Side-chain requirements of a minibinder against excisionase

The site on excisionase posed a mixed chemical problem. A binder had to satisfy the backbone hydrogen-bonding groups of an exposed strand, cover the aliphatic and aromatic side chains beside it, and accommodate the lysine and glutamate residues scattered among them. An 80-residue minibinder was varied against this site, and each mutant was compared with the baseline, meaning the best design up to that point. All structures and changes in binding were predicted by computation, and none was checked by experiment.

Target sequence: MPQVKIKEIIYTPTGGTEEPTGGDYEHLMQRWQGLTLPTAKQFVKEMRENAEFEQYVFNPTHKLMFVDYEGFRKFWKWKQLNRYRAKKISLAEIESDKALAKRLGF

Starting binder sequence: SEYMTFNVSTADLERYSDRELVEIFLREFLESDFPEEMKREYRDPMRDGILEAVRIIRKMAAKLKMPPDFEFTLEMTLNQ

Modelled complex:
Amino acid sequence: MPQVKIKEIIYTPTGGTEEPTGGDYEHLMQRWQGLTLPTAKQFVKEMRENAEFEQYVFNPTHKLMFVDYEGFRKFWKWKQLNRYRAKKISLAEIESDKALAKRLGF
Amino acid sequence: SEYMTFNVSTADLERYSDRELVEIFLREFLESDFPEEMKREYRDPMRDGILEAVRIIRKMAAKLKMPPDFEFTLEMTLNQ
């Protein structure tokens, strides 16, 4: 039966940007040395399930996943910040205070 | 060959509807070097595949808030 399938979608900046703003799991692992595939998958899953971070993940089909690198960086830093806190600080709280955001690296 | 490539810019996404983009890319397929029997056999599957791809690309552009100066390259495979 004749079928047409999407093999790949690649974006290319045309306005002077030299590199993509996001990628898939392999791109994440290349960008963050030591990040394993299971950990990358778990982080992206957590991002999808968090209202403040779901905007950075695009996973339209089983094989197509794209995560914004800056969003992933913020998620990981946010996760570390809140690791031992009884009450979590939201991303909105951090970003509403420019001095706090700068000091924490957001 | 067993694959076909399409390009769509963010300007194209702003200028054309999904239906218009599908017709543009389908025309590119039908005017390609593929054998005529293959074009006839794959016309409807190609139209469906292109529509799916355009919808995905629009969601990608909108959800990730990409700058309007991107070009998307879509690669599609033709399978038996």

In the starting model, the binder's second strand paired with the target backbone from Gln3 to Thr12. Its third helix lay alongside, covering target Pro2, Val4, Ile6 and Ile9 and reaching the target's aromatic residues Tyr11, Phe58 and Phe66. The loop joining this helix to the strand hydrogen-bonded to target Thr14.

The first mutant combined Met66 to Gly with Glu75 to Ala and was predicted to be neutral. Binder Met66, in the loop, had rested against target Tyr11 and Phe66, while Glu75, in the strand, had paired with the backbone of target Lys7 and Glu8. The mutant could not be placed reliably on the target, so the result was weak evidence that either side chain was dispensable. The baseline was retained.

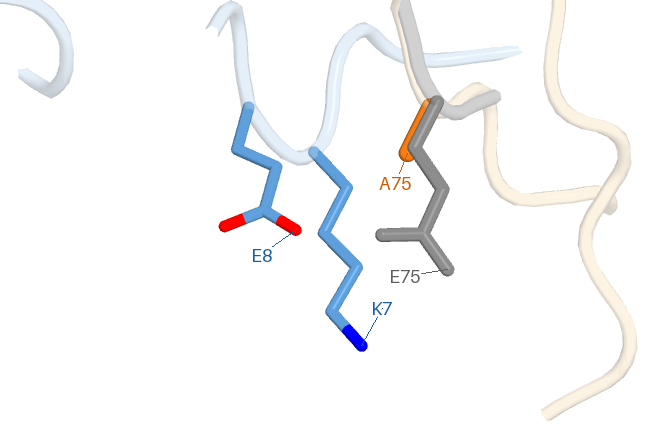
Glu75 to Ala is shown near target Lys7 and Glu8, with the old side chain in gray, the new one in orange and target residues in blue. Here and below, any dashes link polar atoms that lie close in one sampled model; only those that persist from model to model count as bonds in the text.

Changing Met60 to Phe also left predicted binding about the same and was not adopted. From the third helix, the methionine had touched target Tyr11, Phe58 and Phe66. Another ring might suit such aromatic neighbours, but the modelled arrangement was too uncertain to show whether it fitted.

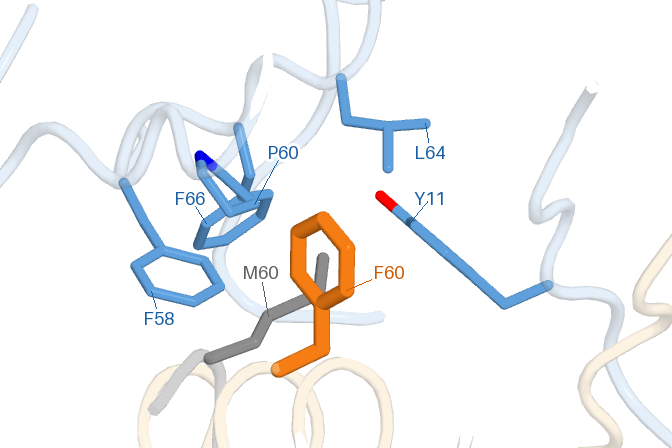
Met60 to Phe is shown with target Tyr11, Phe58, Pro60, Leu64 and Phe66.

With Lys59 to Glu, predicted binding was stronger. Both residues lay against target Phe58 from the third helix, and the charge reversal produced no salt bridge with the target. The additions came nearby: binder Met60 reached target Ile9, and binder Leu64 gained contact with target Tyr11 and a backbone hydrogen bond to target Thr21. The glutamate may therefore have helped the end of the helix settle against the site. This mutant became the baseline.

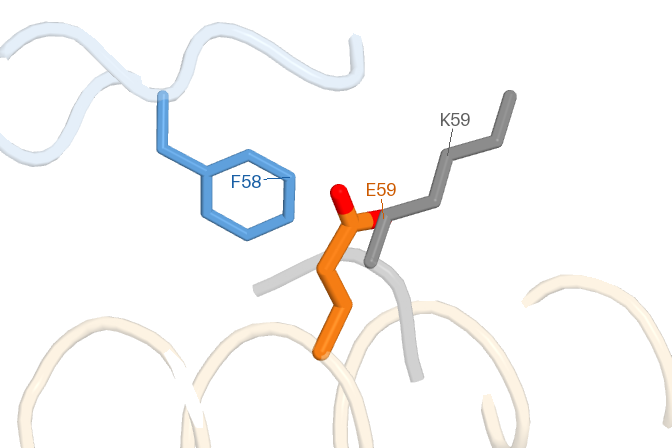
Lys59 to Glu is shown beside target Phe58.

Phe25 to Tyr, together with Asn79 to Asp, was expected neither to help nor to hurt. Position 25, in the binder's second helix, had no persistent target contact in either form, and position 79, at the end of the strand, kept its backbone bond to target Gln3. Elsewhere the strand gained packing against target Ile9 and Lys5 but lost a hydrogen bond from binder Thr77 to the backbone of that lysine. Neither substitution was kept.

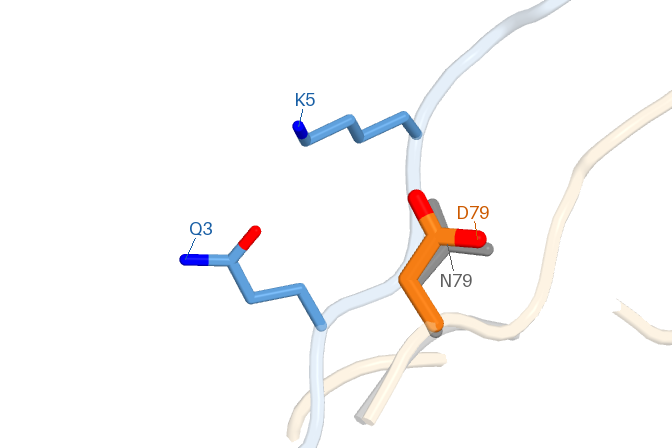
Asn79 to Asp is shown with target Gln3 and Lys5.

The substitution of Leu64 to Met was predicted to be deleterious and was discarded. At the end of the binder's third helix, methionine preserved the leucine's contacts with target Tyr11, Thr21, Gly22 and Phe66 and added target Pro20, while binder Thr73 lost its packing against target Ile10. A branched, less flexible leucine may have suited this space better, although the contacts offered no clear explanation.

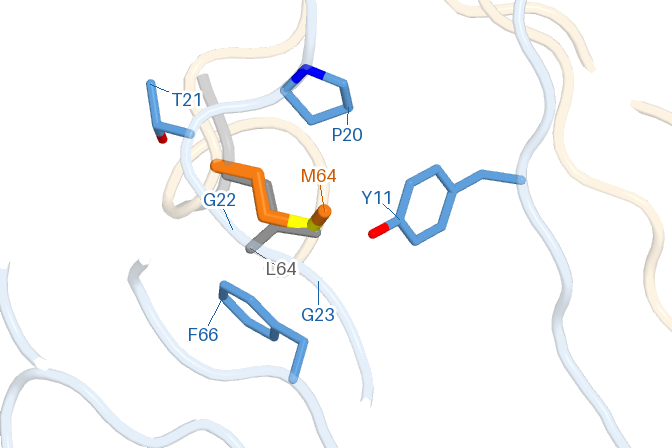
Leu64 to Met is shown among target Tyr11, Pro20, Thr21, Gly22, Gly23 and Phe66.

Asn79 to Leu gave a mutant that was superior by the score. The backbone bond to target Gln3 remained, and the leucine now lay against target Lys5, plausibly using the hydrocarbon portion of the lysine as a nonpolar surface. Binder Pro45 also gained contact with target Gln3, whereas binder Thr77 lost a hydrogen bond to target Lys5 and its packing against target Lys7. Leu79 joined Glu59 in the baseline.

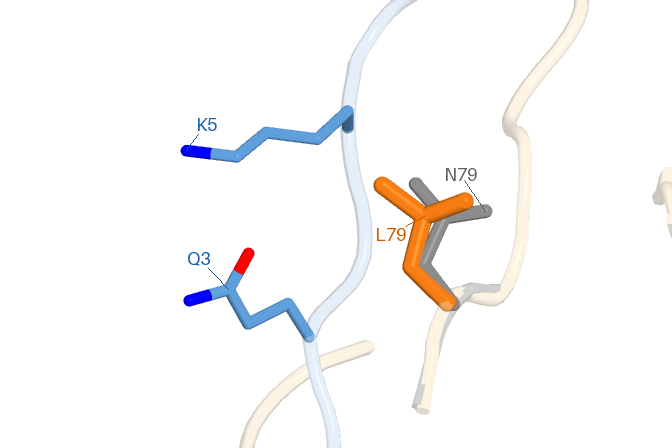
Asn79 to Leu is shown with target Gln3 and Lys5.

Predicted binding became much weaker on changing Phe70 to His. Near the start of the binder strand, phenylalanine had spanned target Tyr11, Thr12, Pro13 and Pro20, of which histidine retained only Tyr11. Binder Met60 and Leu64 also lost contact with that tyrosine. The smaller, more polar ring probably could not fill a space lined by tyrosine and proline, and Phe70 stayed.

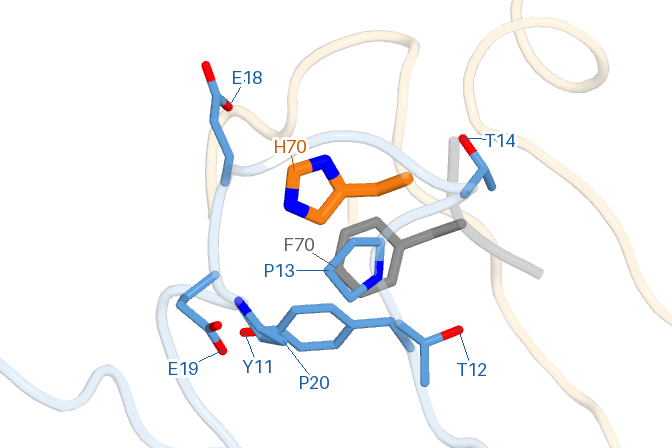
Phe70 to His is shown with target Tyr11, Thr12, Pro13, Thr14, Glu18, Glu19 and Pro20.

Phe72 to Leu, two positions along the strand, was likewise expected to hurt considerably. Leucine kept the contact with target Tyr11 and even added target Ile9, but binder Ile56 and Met60 both lost Ile9, and Met60 lost Tyr11 as well. This suggested that the phenylalanine, which was retained, supported the packing of the neighbouring helix in addition to touching the target itself.

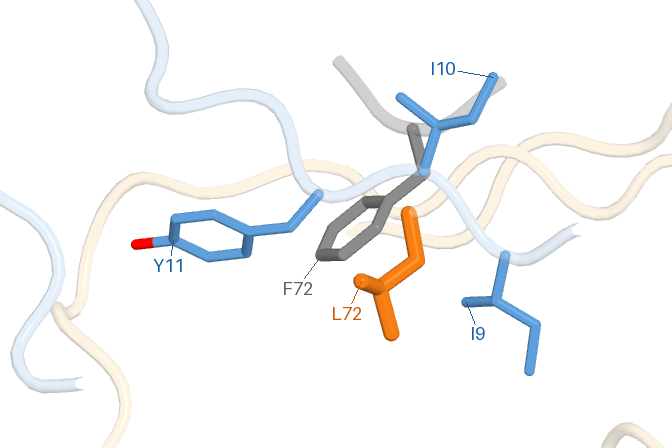
Phe72 to Leu is shown beside target Ile9, Ile10 and Tyr11.

A mutant carrying Leu64 to Phe and the reversion Leu79 to Asn was inferior by the score and was dropped. The new ring reached target Phe58, Val67 and Asp68 but gave up target Tyr11, while the asparagine lost the packing against target Lys5. Because the reversion undid an earlier predicted gain, the decline could not be assigned to the phenylalanine.

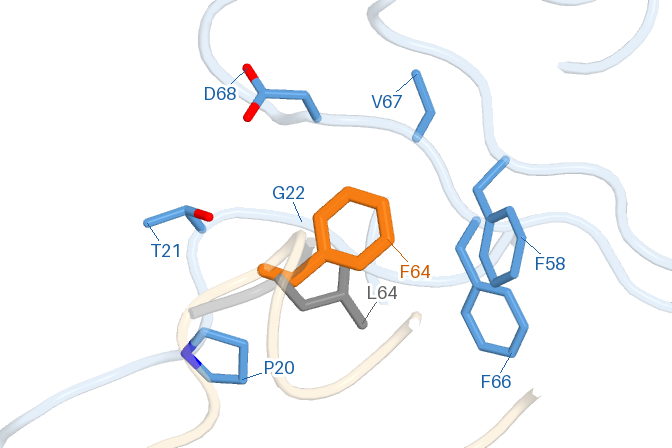
Leu64 to Phe is shown with target Pro20, Thr21, Gly22, Phe58, Phe66, Val67 and Asp68.

Introducing Ile50 to Leu with Asp69 to His made predicted binding much stronger. Position 50, in the third helix, had no consistent contact with the target before or after. In the loop, histidine made the same hydrogen bonds to target Thr14 and the same contact with target Gly15 as aspartate had. The contacts thus did not explain the gain. Better packing within the binder or removal of a negative charge might have contributed, but neither substitution was tested alone. Both entered the baseline.

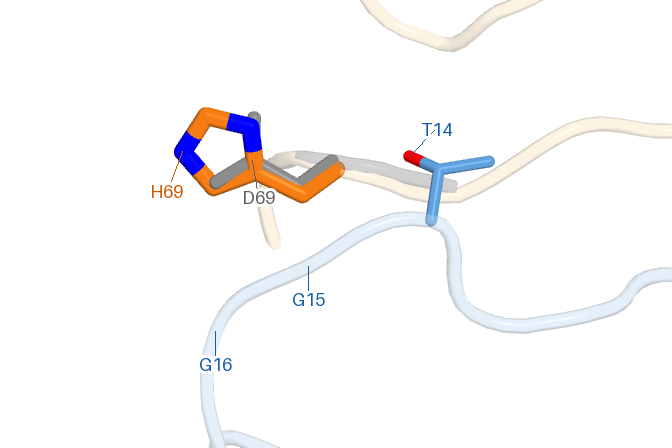
Asp69 to His is shown beside target Thr14, Gly15 and Gly16.

Shortening Ile56 to Val was predicted to be neutral. This helix position still touched target Ile9 and Pro60 and now also met target Ile6. Either branched aliphatic residue appeared adequate for the hydrophobic patch, and the baseline kept isoleucine.

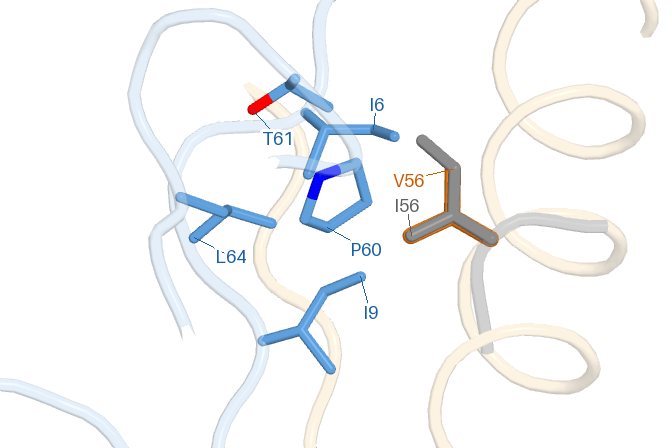
Ile56 to Val is shown with target Ile6, Ile9, Pro60, Thr61 and Leu64.

The combination of Leu64 to Met and Met66 to Phe was far inferior by the score and was rejected. Binder position 64 exchanged target Tyr11 for target Val67 and Asp68, while the phenylalanine in the binder loop kept the methionine's contacts with target Tyr11 and Pro20. Binder Met60 lost both target Ile9 and Tyr11. Poorer coverage of the tyrosine was a plausible cause, though this pair could not separate the two substitutions.

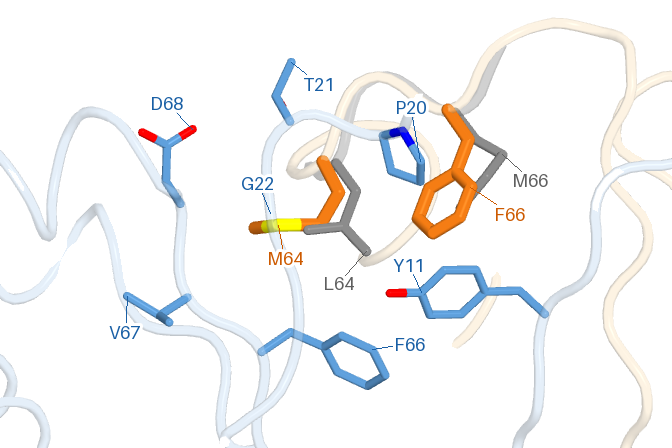
Leu64 to Met and Met66 to Phe are shown with target Tyr11, Pro20, Thr21, Gly22, Phe66, Val67 and Asp68.

Glu71 to Gly, paired with Thr77 to Asp, was predicted to be strongly deleterious. These strand positions kept their backbone bonds to target Thr12 and Lys5, respectively, and the aspartate added contact with target Lys7. Binder Phe70 gained target Glu18 and Glu19, but binder Lys65, Pro67 and Thr73 lost packing against target Thr21, Pro20 and Ile10. Glycine and aspartate are both poor strand formers, so either might have destabilized the strand. Neither was carried forward.

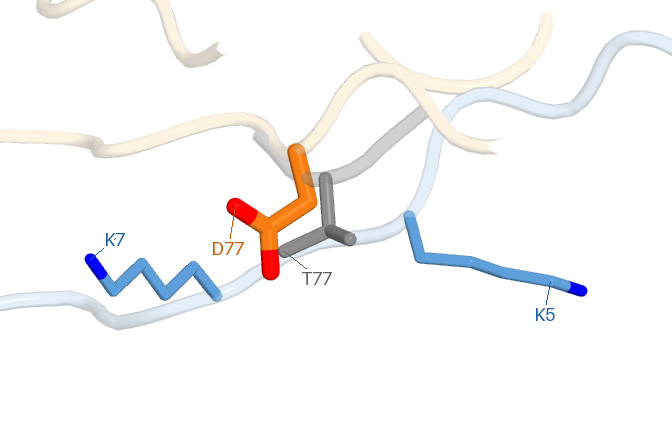
Thr77 to Asp is shown with target Lys5 and Lys7.

Making Ile57 to Trp alongside His69 to Leu was expected to hurt severely, and the baseline stood. Binder Ile57 had contacted target Ile9 from the helix, and His69 had engaged target Thr14 and Gly15 from the loop. No dependable model of the mutant complex emerged, so crowding by the bulky tryptophan and disturbance of the loop both remained conjectures.

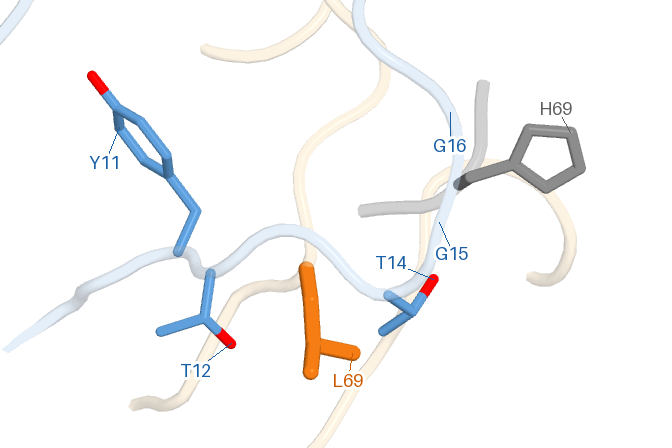
His69 to Leu is shown near target Tyr11, Thr12, Thr14, Gly15 and Gly16, with the mutant superimposed on the earlier design's pose.

When Leu64 to Met was made alone in the updated baseline, predicted binding was much weaker. Methionine reproduced the leucine's contacts with target Tyr11, Thr21, Gly22 and Phe66, but binder Met60 again parted from the tyrosine. This substitution was therefore sufficient for a large predicted loss without any change at binder position 66. The result supported a preference for leucine's shape, and leucine was kept.

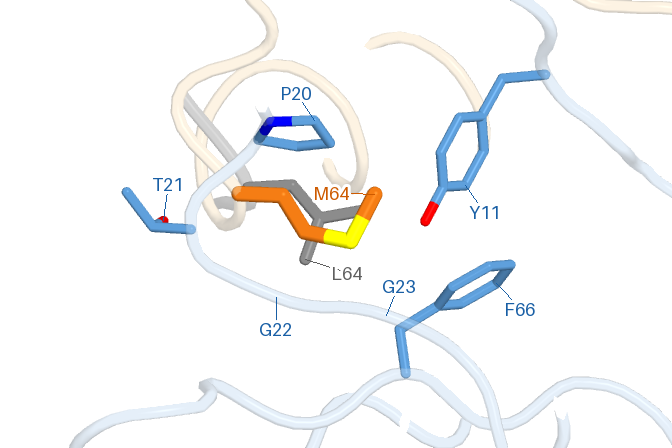
Leu64 to Met is shown with target Tyr11, Pro20, Thr21, Gly22, Gly23 and Phe66.

Glu52 to Leu with Leu79 to Asp was comparable to the baseline by the score and did not replace it. Helix position 52 touched target Ile6 in both forms. Asp79 kept the backbone bond to target Gln3 and traded the leucine's packing against target Lys5 for a salt bridge. Charge pairing may have stood in for nonpolar contact, but aspartate had shown no advantage over asparagine in an earlier double mutant, and Leu52 could have masked a loss.

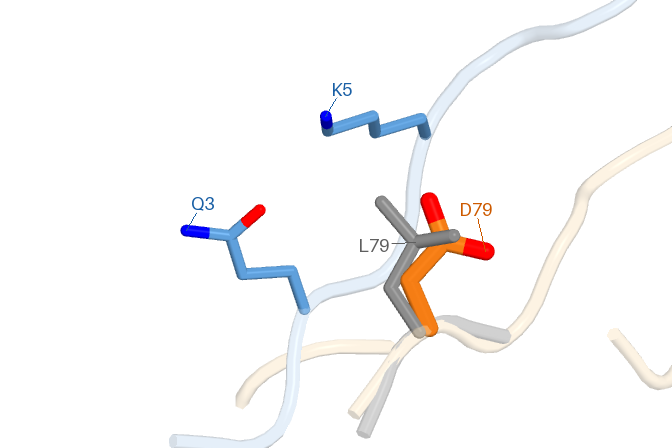
Leu79 to Asp is shown with target Gln3 and Lys5.

Glu75 to Met was predicted to be highly deleterious and was not retained. In the baseline, this strand glutamate paired with the backbone of target Lys7 and Glu8 and formed a salt bridge with Lys7, despite lying near the like charge of Glu8. The mutant's position on the target was uncertain. Loss of the salt bridge may have mattered, although alanine here had been neutral as part of a double mutant of the starting design, which lacked that bridge.

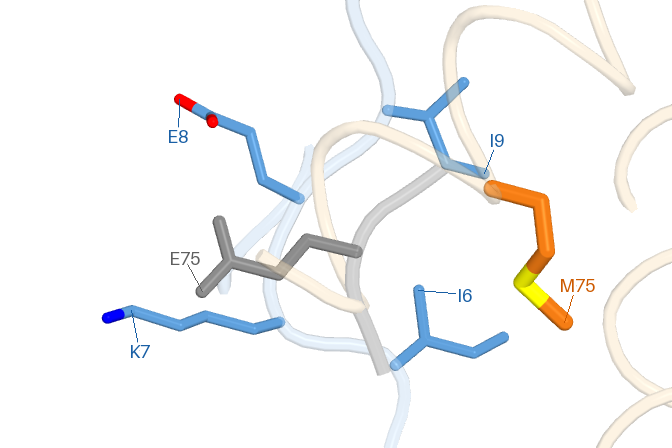
Glu75 to Met is shown near target Ile6, Lys7, Glu8 and Ile9, with the mutant superimposed on the earlier design's pose.

The best design overall carried Ile50 to Leu, Lys59 to Glu, Asp69 to His and Asn79 to Leu. Its predicted binding was much stronger than that of the starting design, and its interface was modelled with confidence.

Final binder sequence: SEYMTFNVSTADLERYSDRELVEIFLREFLESDFPEEMKREYRDPMRDGLLEAVRIIREMAAKLKMPPHFEFTLEMTLLQ

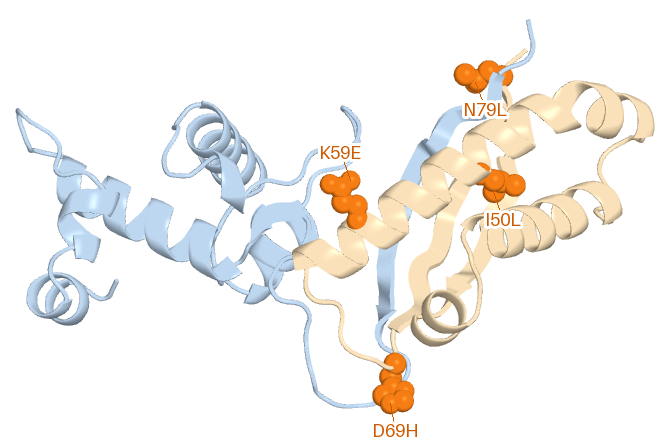
The whole final complex is shown with the target in pale blue, the binder in pale orange and the side chains that differ from the start as orange spheres.

Taken together, the predictions favored a binder that paired a strand with the target backbone from Gln3 to Thr12 and enclosed target Ile9 and Tyr11 with closely fitted hydrophobic side chains. The clearest preferences in the binder were phenylalanine at positions 70 and 72 and leucine at 64, with Met60 packed nearby and either isoleucine or valine at 56. Around this core, they favored Glu59, Glu75 opposite target Lys7, Leu79 against target Lys5, and Leu50 with His69 as a pair. They argued against smaller or more polar replacements for the two phenylalanines, methionine at 64 or 75, glycine and aspartate together at 71 and 77, and Trp57 combined with Leu69. New contacts were not in themselves a sign of improvement, since several mutants gained them while losing packing against target Tyr11, and each of those was predicted to bind more weakly.